# Side-chain swaps in a minibinder against ribosomal protein uS2

The target is small ribosomal subunit protein uS2.

Target sequence: MRDLTIEELLDAGVHYGHQTSRWNPKMKPYILTSRGGIHIINLYKTKQMLEVAYEVTRQAAQKDATILFVGTKKQAKDVIREEAERAHVFYVCERWLGGMLTNFKTIRTSVQRLKELEKMKISGEYKSYTKKEVLKMEKEREKLERNLGGIKDMERLPDLVFLVDQKKEETAVREIKRVGAKLIALTDTNADPDPVDFVIPANDDALKSIRFITALIADAVIEGRQMAAPTSDWEQKEKEEKTEHKEEEKKE

Starting binder: NIEQYEAQLLALFARLARLYRRYAEAGGTDPELARQIAETLRQIAEVYRKLYIAQEEQERRERQ

Here is the predicted structure of the unmutated complex.
């Protein structure tokens, strides 16, 4: 991870907490001051804990862990999708459906239905149905895509979850803990840090704060995958072929 | 020193907010305002550090 400065975190607005009347007292260790009716988050704690979350994420990605990004808040939806796509991880950004992890088998059935509808659309099978039936199937496909598109290829439960606004995502938090996944979360001053394995004390409402931190976690995934030991036979075979080809050309 | 640092920090945040507003009104490209924002951020970081150290020292004494 690059050397983060307090100035960068301040510029992104990471430090702005909620009104003191809305705070969770368990967040006291992460608050610098509570003067003026607004909490100011301790960015020295944020920097330290973000460094830990970054390293945990990098190591998980290096070991090919299943990683899921979650954020359904309006300010987070596009950021979560964009950064998860950039890092090639799974995501949930439209809404968290109850049972997405704790009833994963049923969710996989819905994913299979989405894949069936996609295949029918591409293959031209829609021509075999009435206009009314096609409209109904297209509405179903669009709903499934919005809710499940980010986990369409997630064939096993995640090992690590990055989550924006854990107070908004209470159902997701409970499910993550129940299935035994590790949780990294943006934890604003109004949230309960207890269920979070790797707390990032941070503003969870401002777009700049959400993007800054989400992009860093996505960078950790990308870095970890680049540092992964070559365990793929195709990667090893490709290197050997290039070496042999270069040596043959040189002899000739 | 804690109360003094808290007052300094809040004053600097107010100054920073005014500078960001002026910077946006000038089109987000005024190099003098950008310089003043960077200097104010640096000052905030220094007071932040002093306040953090002071609070850690107070907590340590209270735990004895």
């Amino acid at each position: 991870m690059r050397d983060l400065t307090i100035e960068e975190l301040l510029d992104a607005g990471v430090h702005y907490g909620h009104q003191t009347s809305r705070w969770n007292p368990k967040m006291k260790p992460y608050i610098l001051t509570s003067r003026g009716g607004i909490h100011i988050i301790n960015l020295y704690k944020t920097k330290q804990m973000l460094e830990v979350a970054y390293e945990v994420t990098r190591q998980a990605a290096q070991k090919d862990a299943t990683i899921l990004f979650v954020g359904t808040k309006k300010q987070a939806k596009d950021v979560i999708r964009e950064e998860a796509e950039r890092a090639h991880v799974f995501y949930v950004c439209e809404r968290w459906l109850g049972g997405m992890l704790t009833n994963f088998k049923t969710i996989r059935t819905s994913v299979q239905r989405l894949k069936e509808l996609e295949k029918m659309k591409i293959s031209g099978e829609y021509k075999s149905y009435t206009k009314k039936e096609v409209l109904k199937m297209e509405k179903e496909r669009e709903k499934l895509e919005r809710n499940l598109g980010g986990i369409k290829d997630m064939e096993r439960l995640p090992d690590l979850v990055f989550l924006v606004d854990q107070k908004k995502e209470e159902t997701a938090v409970r499910e993550i803990k129940r299935v035994g996944a590790k949780l990294i979360a943006l934890t604003d001053t109004n949230a309960d840090p207890d269920p979070v394995d790797f707390v990032i004390p941070a503003n969870d409402d401002a777009l700049k704060s959400i993007r800054f931190i989400t992009a860093l976690i996505a960078d950790a995934v990308i870095e970890g995958r680049q540092m992964a030991a070559p365990t793929s036979d195709w990667e090893q075979k490709e290197k050997e072929e290039k070496t042999e080809h270069k040596e043959e050309e040189k002899k000739e | 020193n804690i109360e003094q640092y808290e007052a300094q920090l809040l004053a600097l945040f107010a100054r920073l907010a005014r500078l960001y507003r002026r910077y946006a009104e000038a089109g987000g490209t005024d190099p003098e305002l950008a310089r003043q924002i960077a200097e104010t951020l640096r000052q905030i970081a220094e007071v932040y550090r002093k306040l953090y150290i002071a609070q850690e020292e107070q907590e340590r004494r209270e735990r004895q």

Every structure and binding outcome here is computed rather than measured.

## The two binder helices

Suppose the starting design, our first baseline, carries Y48H. With no reliable pose to show what Y48 touches, would you expect a poorer binder?

Prediction: Yes, a poorer one. This candidate also lacks a reliable pose, so contacts cannot explain the drop.

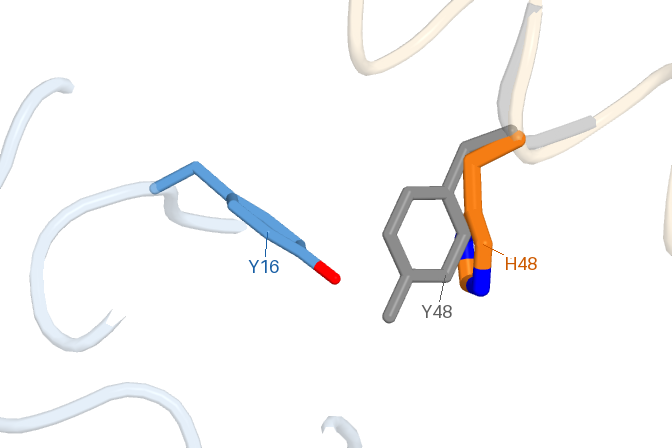
Y48H near target Y16, with the old binder laid onto the new pose, the old side chain gray, the new one orange and the target blue. Only one of the repeated predictions is pictured each time, with dashes for its possible hydrogen bonds; some don't hold up in repeat predictions, and the text doesn't count them.

What is the predicted binding outcome of L10F in the binder's first helix, where the leucine's contacts are likewise unknown?

Prediction: A large improvement, and L10F joins the baseline. The binder now takes a defined position, with F10 against target T33, R35 and I40. The broad ring probably covers this patch better than leucine can.

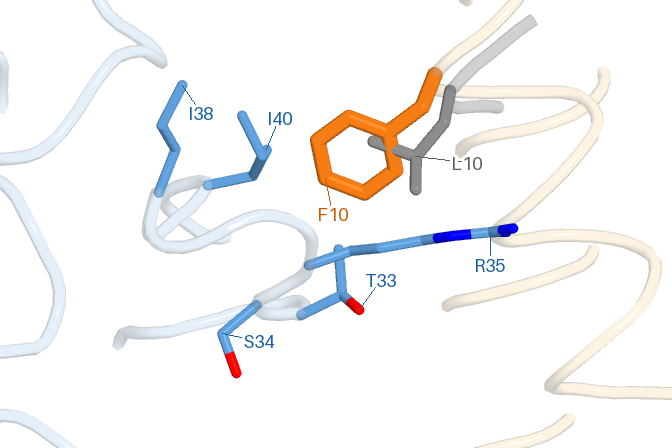
L10F beside target T33, R35 and I40.

## The second helix

Is Y48W+Q55L expected to improve, impair or maintain binding? Binder Y48 lies against target L10, L32, I40, L43 and Y44 and hydrogen-bonds to the I41 backbone, while Q55 touches target L32 and bonds to its backbone.

Prediction: It likely impairs binding. Both hydrogen bonds go, although W48 adds target H15 and N42 and L55 still touches L32. Binder F13 loses target I40, and binder L51 loses T33. The bulkier ring may shift the helices, but neither swap is tested alone.

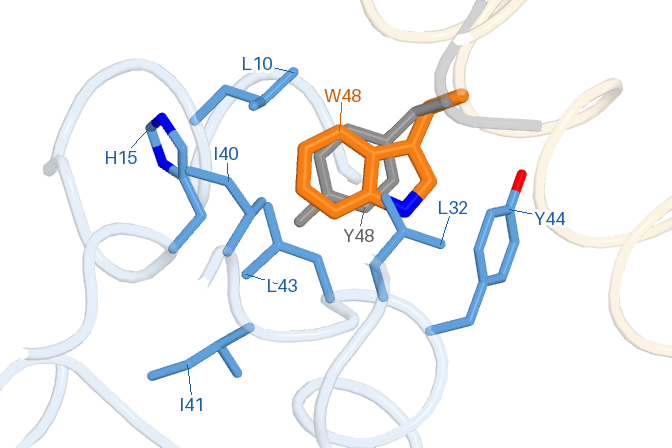
Y48W among target L10, H15, L32, I40, L43 and Y44.

Would Y48F, which removes the hydroxyl from the ring bonded to target I41, leave the modelled candidate binding any differently from the baseline?

Prediction: No, essentially no differently, so Y48 stays. F48 loses the bond, keeps the packing partners and adds target N42. The ring appears to matter more than its hydroxyl.

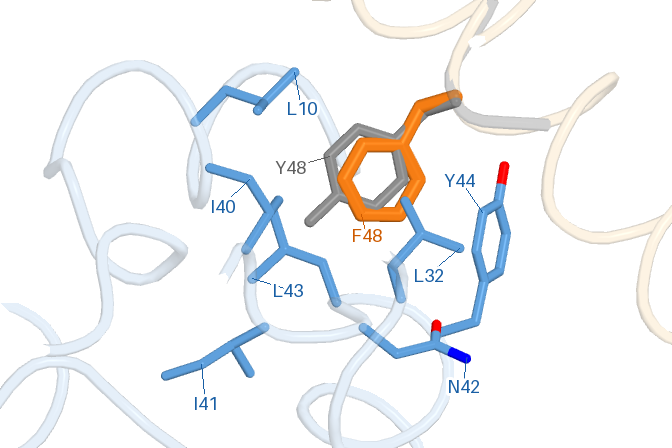
Y48F among target L10, L32 and I40 through Y44.

Could you tell me whether Y48H+Q55K is predicted to bind more tightly or more loosely than the baseline? It replaces the residues bonded to the backbone at target I41 and L32.

Prediction: Far more loosely, with no dependable pose. A smaller, more polar histidine plausibly suits the greasy site around position 48 poorly, though this pair cannot separate the two swaps.

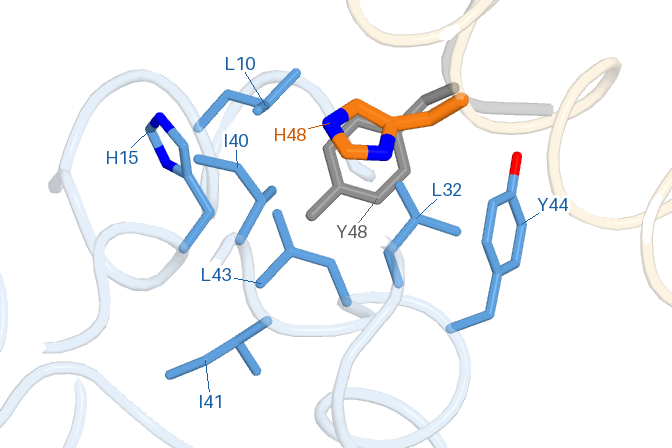
Y48H, with the candidate laid onto the earlier pose, near target L10, L32, I41 and Y44.

## Around the target's first helix and strands

Suppose L41V replaces the binder leucine resting on target L10 and D11. Would you expect this to make a poorer binder?

Prediction: Yes, a far poorer one, which can no longer be placed reliably. Valine is shorter and less favorable in a helix, and either property could be responsible.

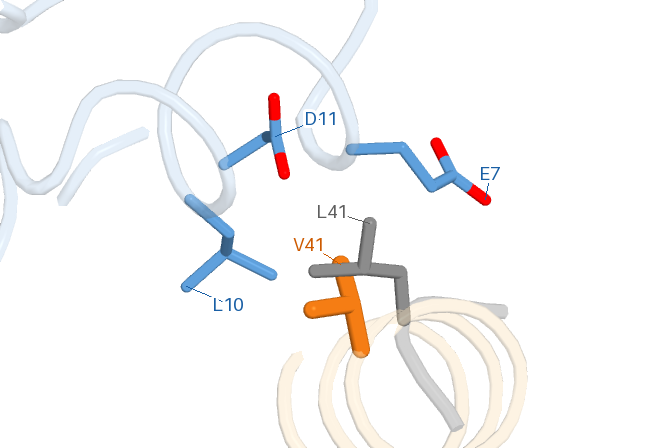
L41V beside target E7, L10 and D11.

What is the computed binding outcome of F10Q, at the ring that covers target T33, R35 and I40?

Prediction: A large reduction, and the pose becomes uncertain. A flexible, polar glutamine probably cannot stand in for a flat nonpolar surface.

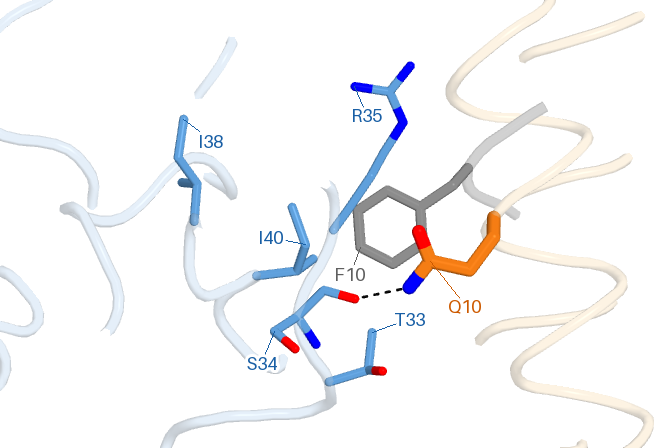
F10Q beside target T33, R35 and I40.

Would you estimate that A7D+A45M improves, impairs or maintains predicted binding? Binder A7 only grazes target R35, and A45 sits against target I6 and E7.

Prediction: It likely impairs binding severely. D7 forms a salt bridge with R35, while M45 keeps E7 but loses I6. Binder F13 gains target Y16, but binder L41 and Y48 lose target L10 and I40, respectively. Methionine may be too large for a close approach between helices, though the aspartate could also be at fault.

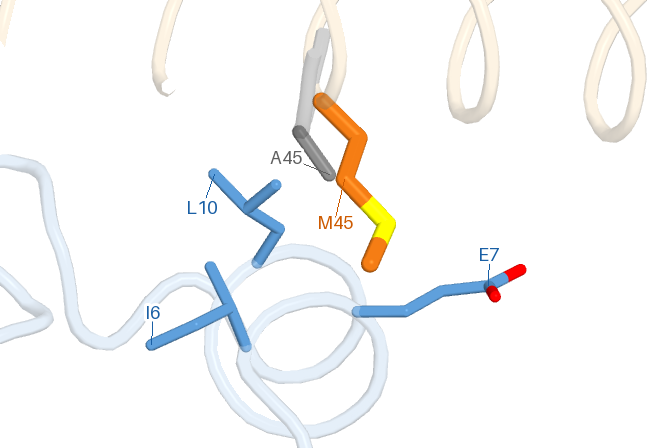
A45M beside target I6, E7 and L10.

Would L51Y, at a leucine lying on target L32 and T33, be expected to make the candidate bind any differently from the baseline?

Prediction: Yes, more weakly. Y51 keeps both partners and hydrogen-bonds to T33, and binder Y52 gains target L32. However, binder E6 loses its packing against T33, and Y48 loses target I40. Making room for the ring may cost more than the new bond returns.

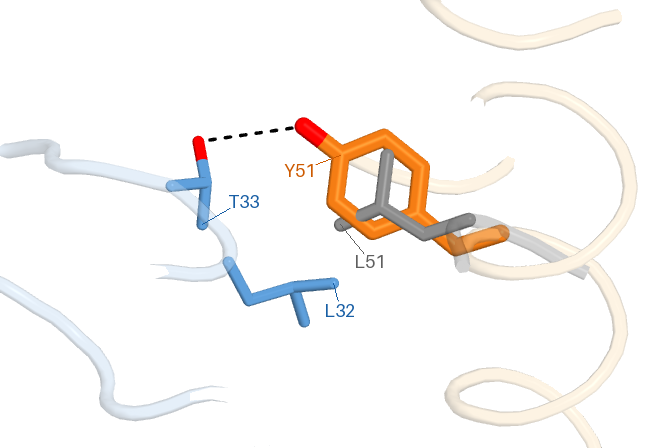
L51Y beside target L32 and T33.

## The binder's first helix

Could you say whether F13Q is predicted to bind more tightly or more loosely than the baseline, where F13 meets target H15 and I40?

Prediction: Much more loosely. Q13 hydrogen-bonds to H15 and touches target Y16, but binder F10, L41 and A45 lose target T33, L10 and I6, respectively. These scattered losses suggest that the ring helps seat both helices.

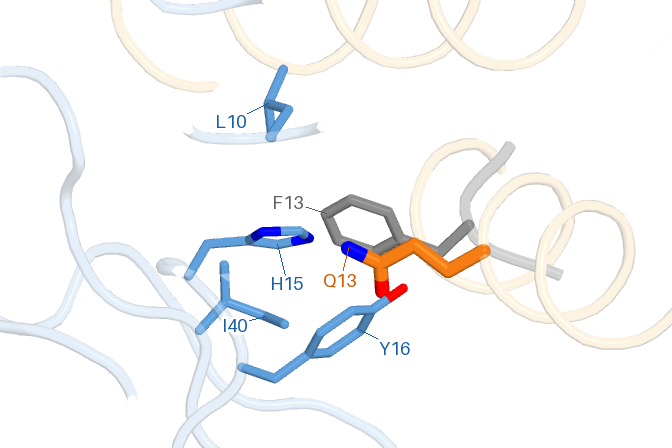
F13Q among target L10, H15, Y16 and I40.

Suppose F10R replaces the ring lying across target T33, R35 and I40. Would the candidate be modelled as a poorer binder?

Prediction: Yes, a much poorer one, without a trustworthy pose. Arginine gives up the aromatic ring and may also be repelled by target R35.

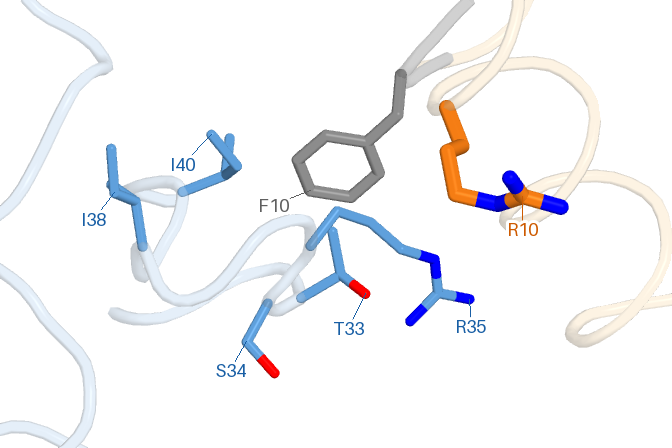
F10R beside target T33, R35 and I40.

What is the predicted binding outcome of E6H, where the glutamate touches target T33 and hydrogen-bonds to it?

Prediction: A large reduction. No convincing pose emerges, so the cause is uncertain, but histidine may lack the reach or geometry to keep that bond.

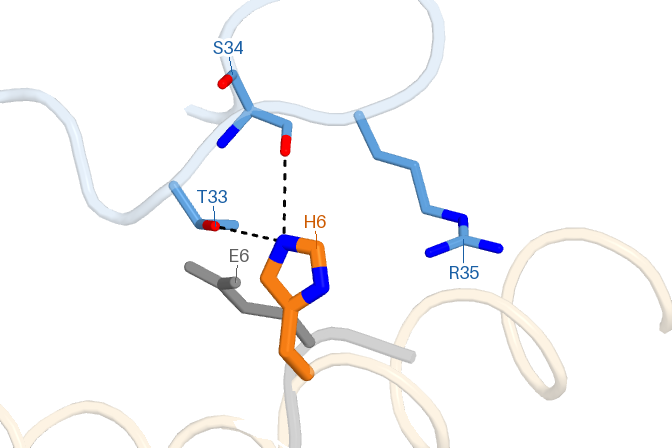
E6H beside target T33, S34 and R35.

## The edges and center of the interface

Would Q55K alone change computed binding from the baseline, in which the glutamine rests on target L32 and bonds to its backbone?

Prediction: Yes, the candidate is expected to bind more strongly, and Q55K is carried forward. K55 only brushes target L32 and T33, and binder F10 loses T33, so the contacts do not explain the gain. The result points to histidine as the likelier problem in Y48H+Q55K.

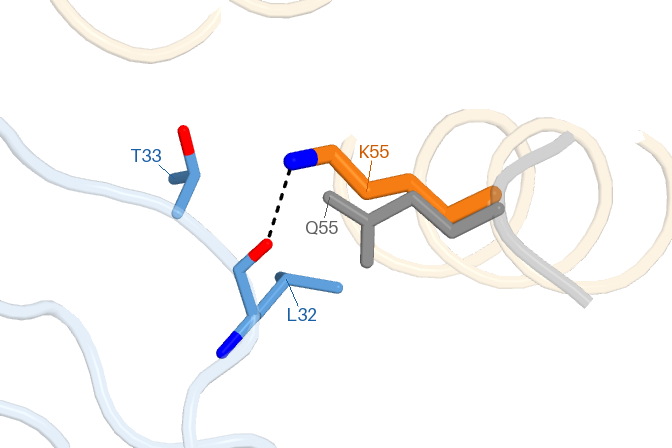
Q55K beside target L32 and T33.

Is I44S+Y48F predicted to bind more tightly or more loosely than this baseline? Binder I44 rests on target L10, while Y48 now meets target L10, L32, L43 and Y44 and bonds to the backbone at I41 and L43.

Prediction: More tightly, and both swaps enter the baseline. S44 hardly reaches L10. F48 gives up the hydrogen bonds but adds target I6 and N42, and binder F13 gains target L10. A smaller residue at 44 may let the rings settle closer. Y48F alone makes little difference on the earlier baseline, but I44S is never isolated, so the credit belongs to the pair.

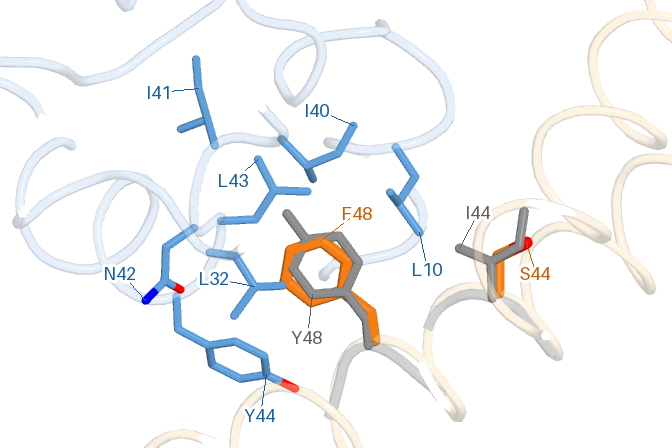
I44S+Y48F among target L10, L32 and I40 through Y44.

Suppose Y20K replaces the binder tyrosine that hydrogen-bonds to target D11. Would you expect a poorer binder?

Prediction: No, one about as good as before, and Y20 stays. K20 forms a salt bridge with D11 and bonds to its backbone, but also lies near target K208. Attraction and repulsion may roughly cancel.

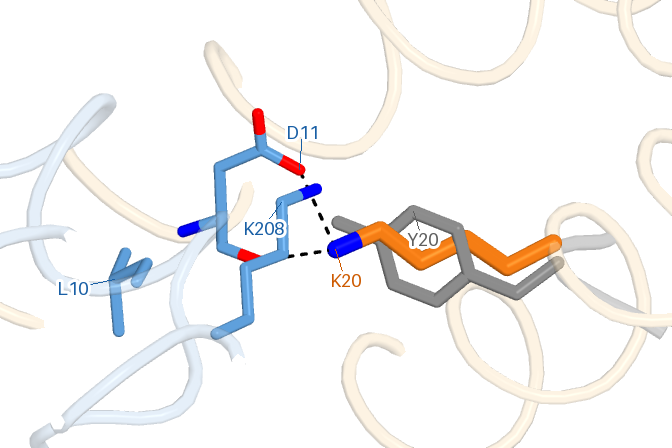
Y20K beside target L10, D11 and K208.

## The interface as a whole

The best design carries L10F+I44S+Y48F+Q55K and is predicted to bind far better than the start, with a confidently modelled interface.

Final binder: NIEQYEAQLFALFARLARLYRRYAEAGGTDPELARQIAETLRQSAEVFRKLYIAKEEQERRERQ

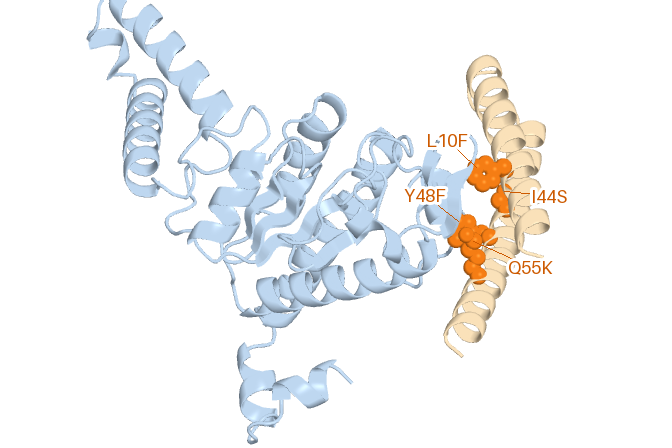
The final complex, with the target pale blue, the binder pale orange and side chains that differ from the start as orange spheres.

What does this target want from a binder?

The predictions favor an aromatic core: binder F10 on target R35 and I40, F13 on target L10, H15 and I40, and phenylalanine or tyrosine at 48 among target L10, L32, L43 and Y44. The best design pairs F48 with a small serine at 44.

Around that core, they favor leucines at binder 41 and 51, with alanine retained at 45. At the edges, they favor E6 bonded to target T33, either tyrosine or lysine at 20 facing target D11, and lysine at 55, which in the final model touches target L32 and bonds to its backbone.

They disfavor polar replacements for the core rings, histidine at 6, valine at 41 and tyrosine at 51, as well as the pairs Y48W+Q55L and A7D+A45M. In these candidates, a new hydrogen bond or salt bridge does not appear to make up for disturbed packing.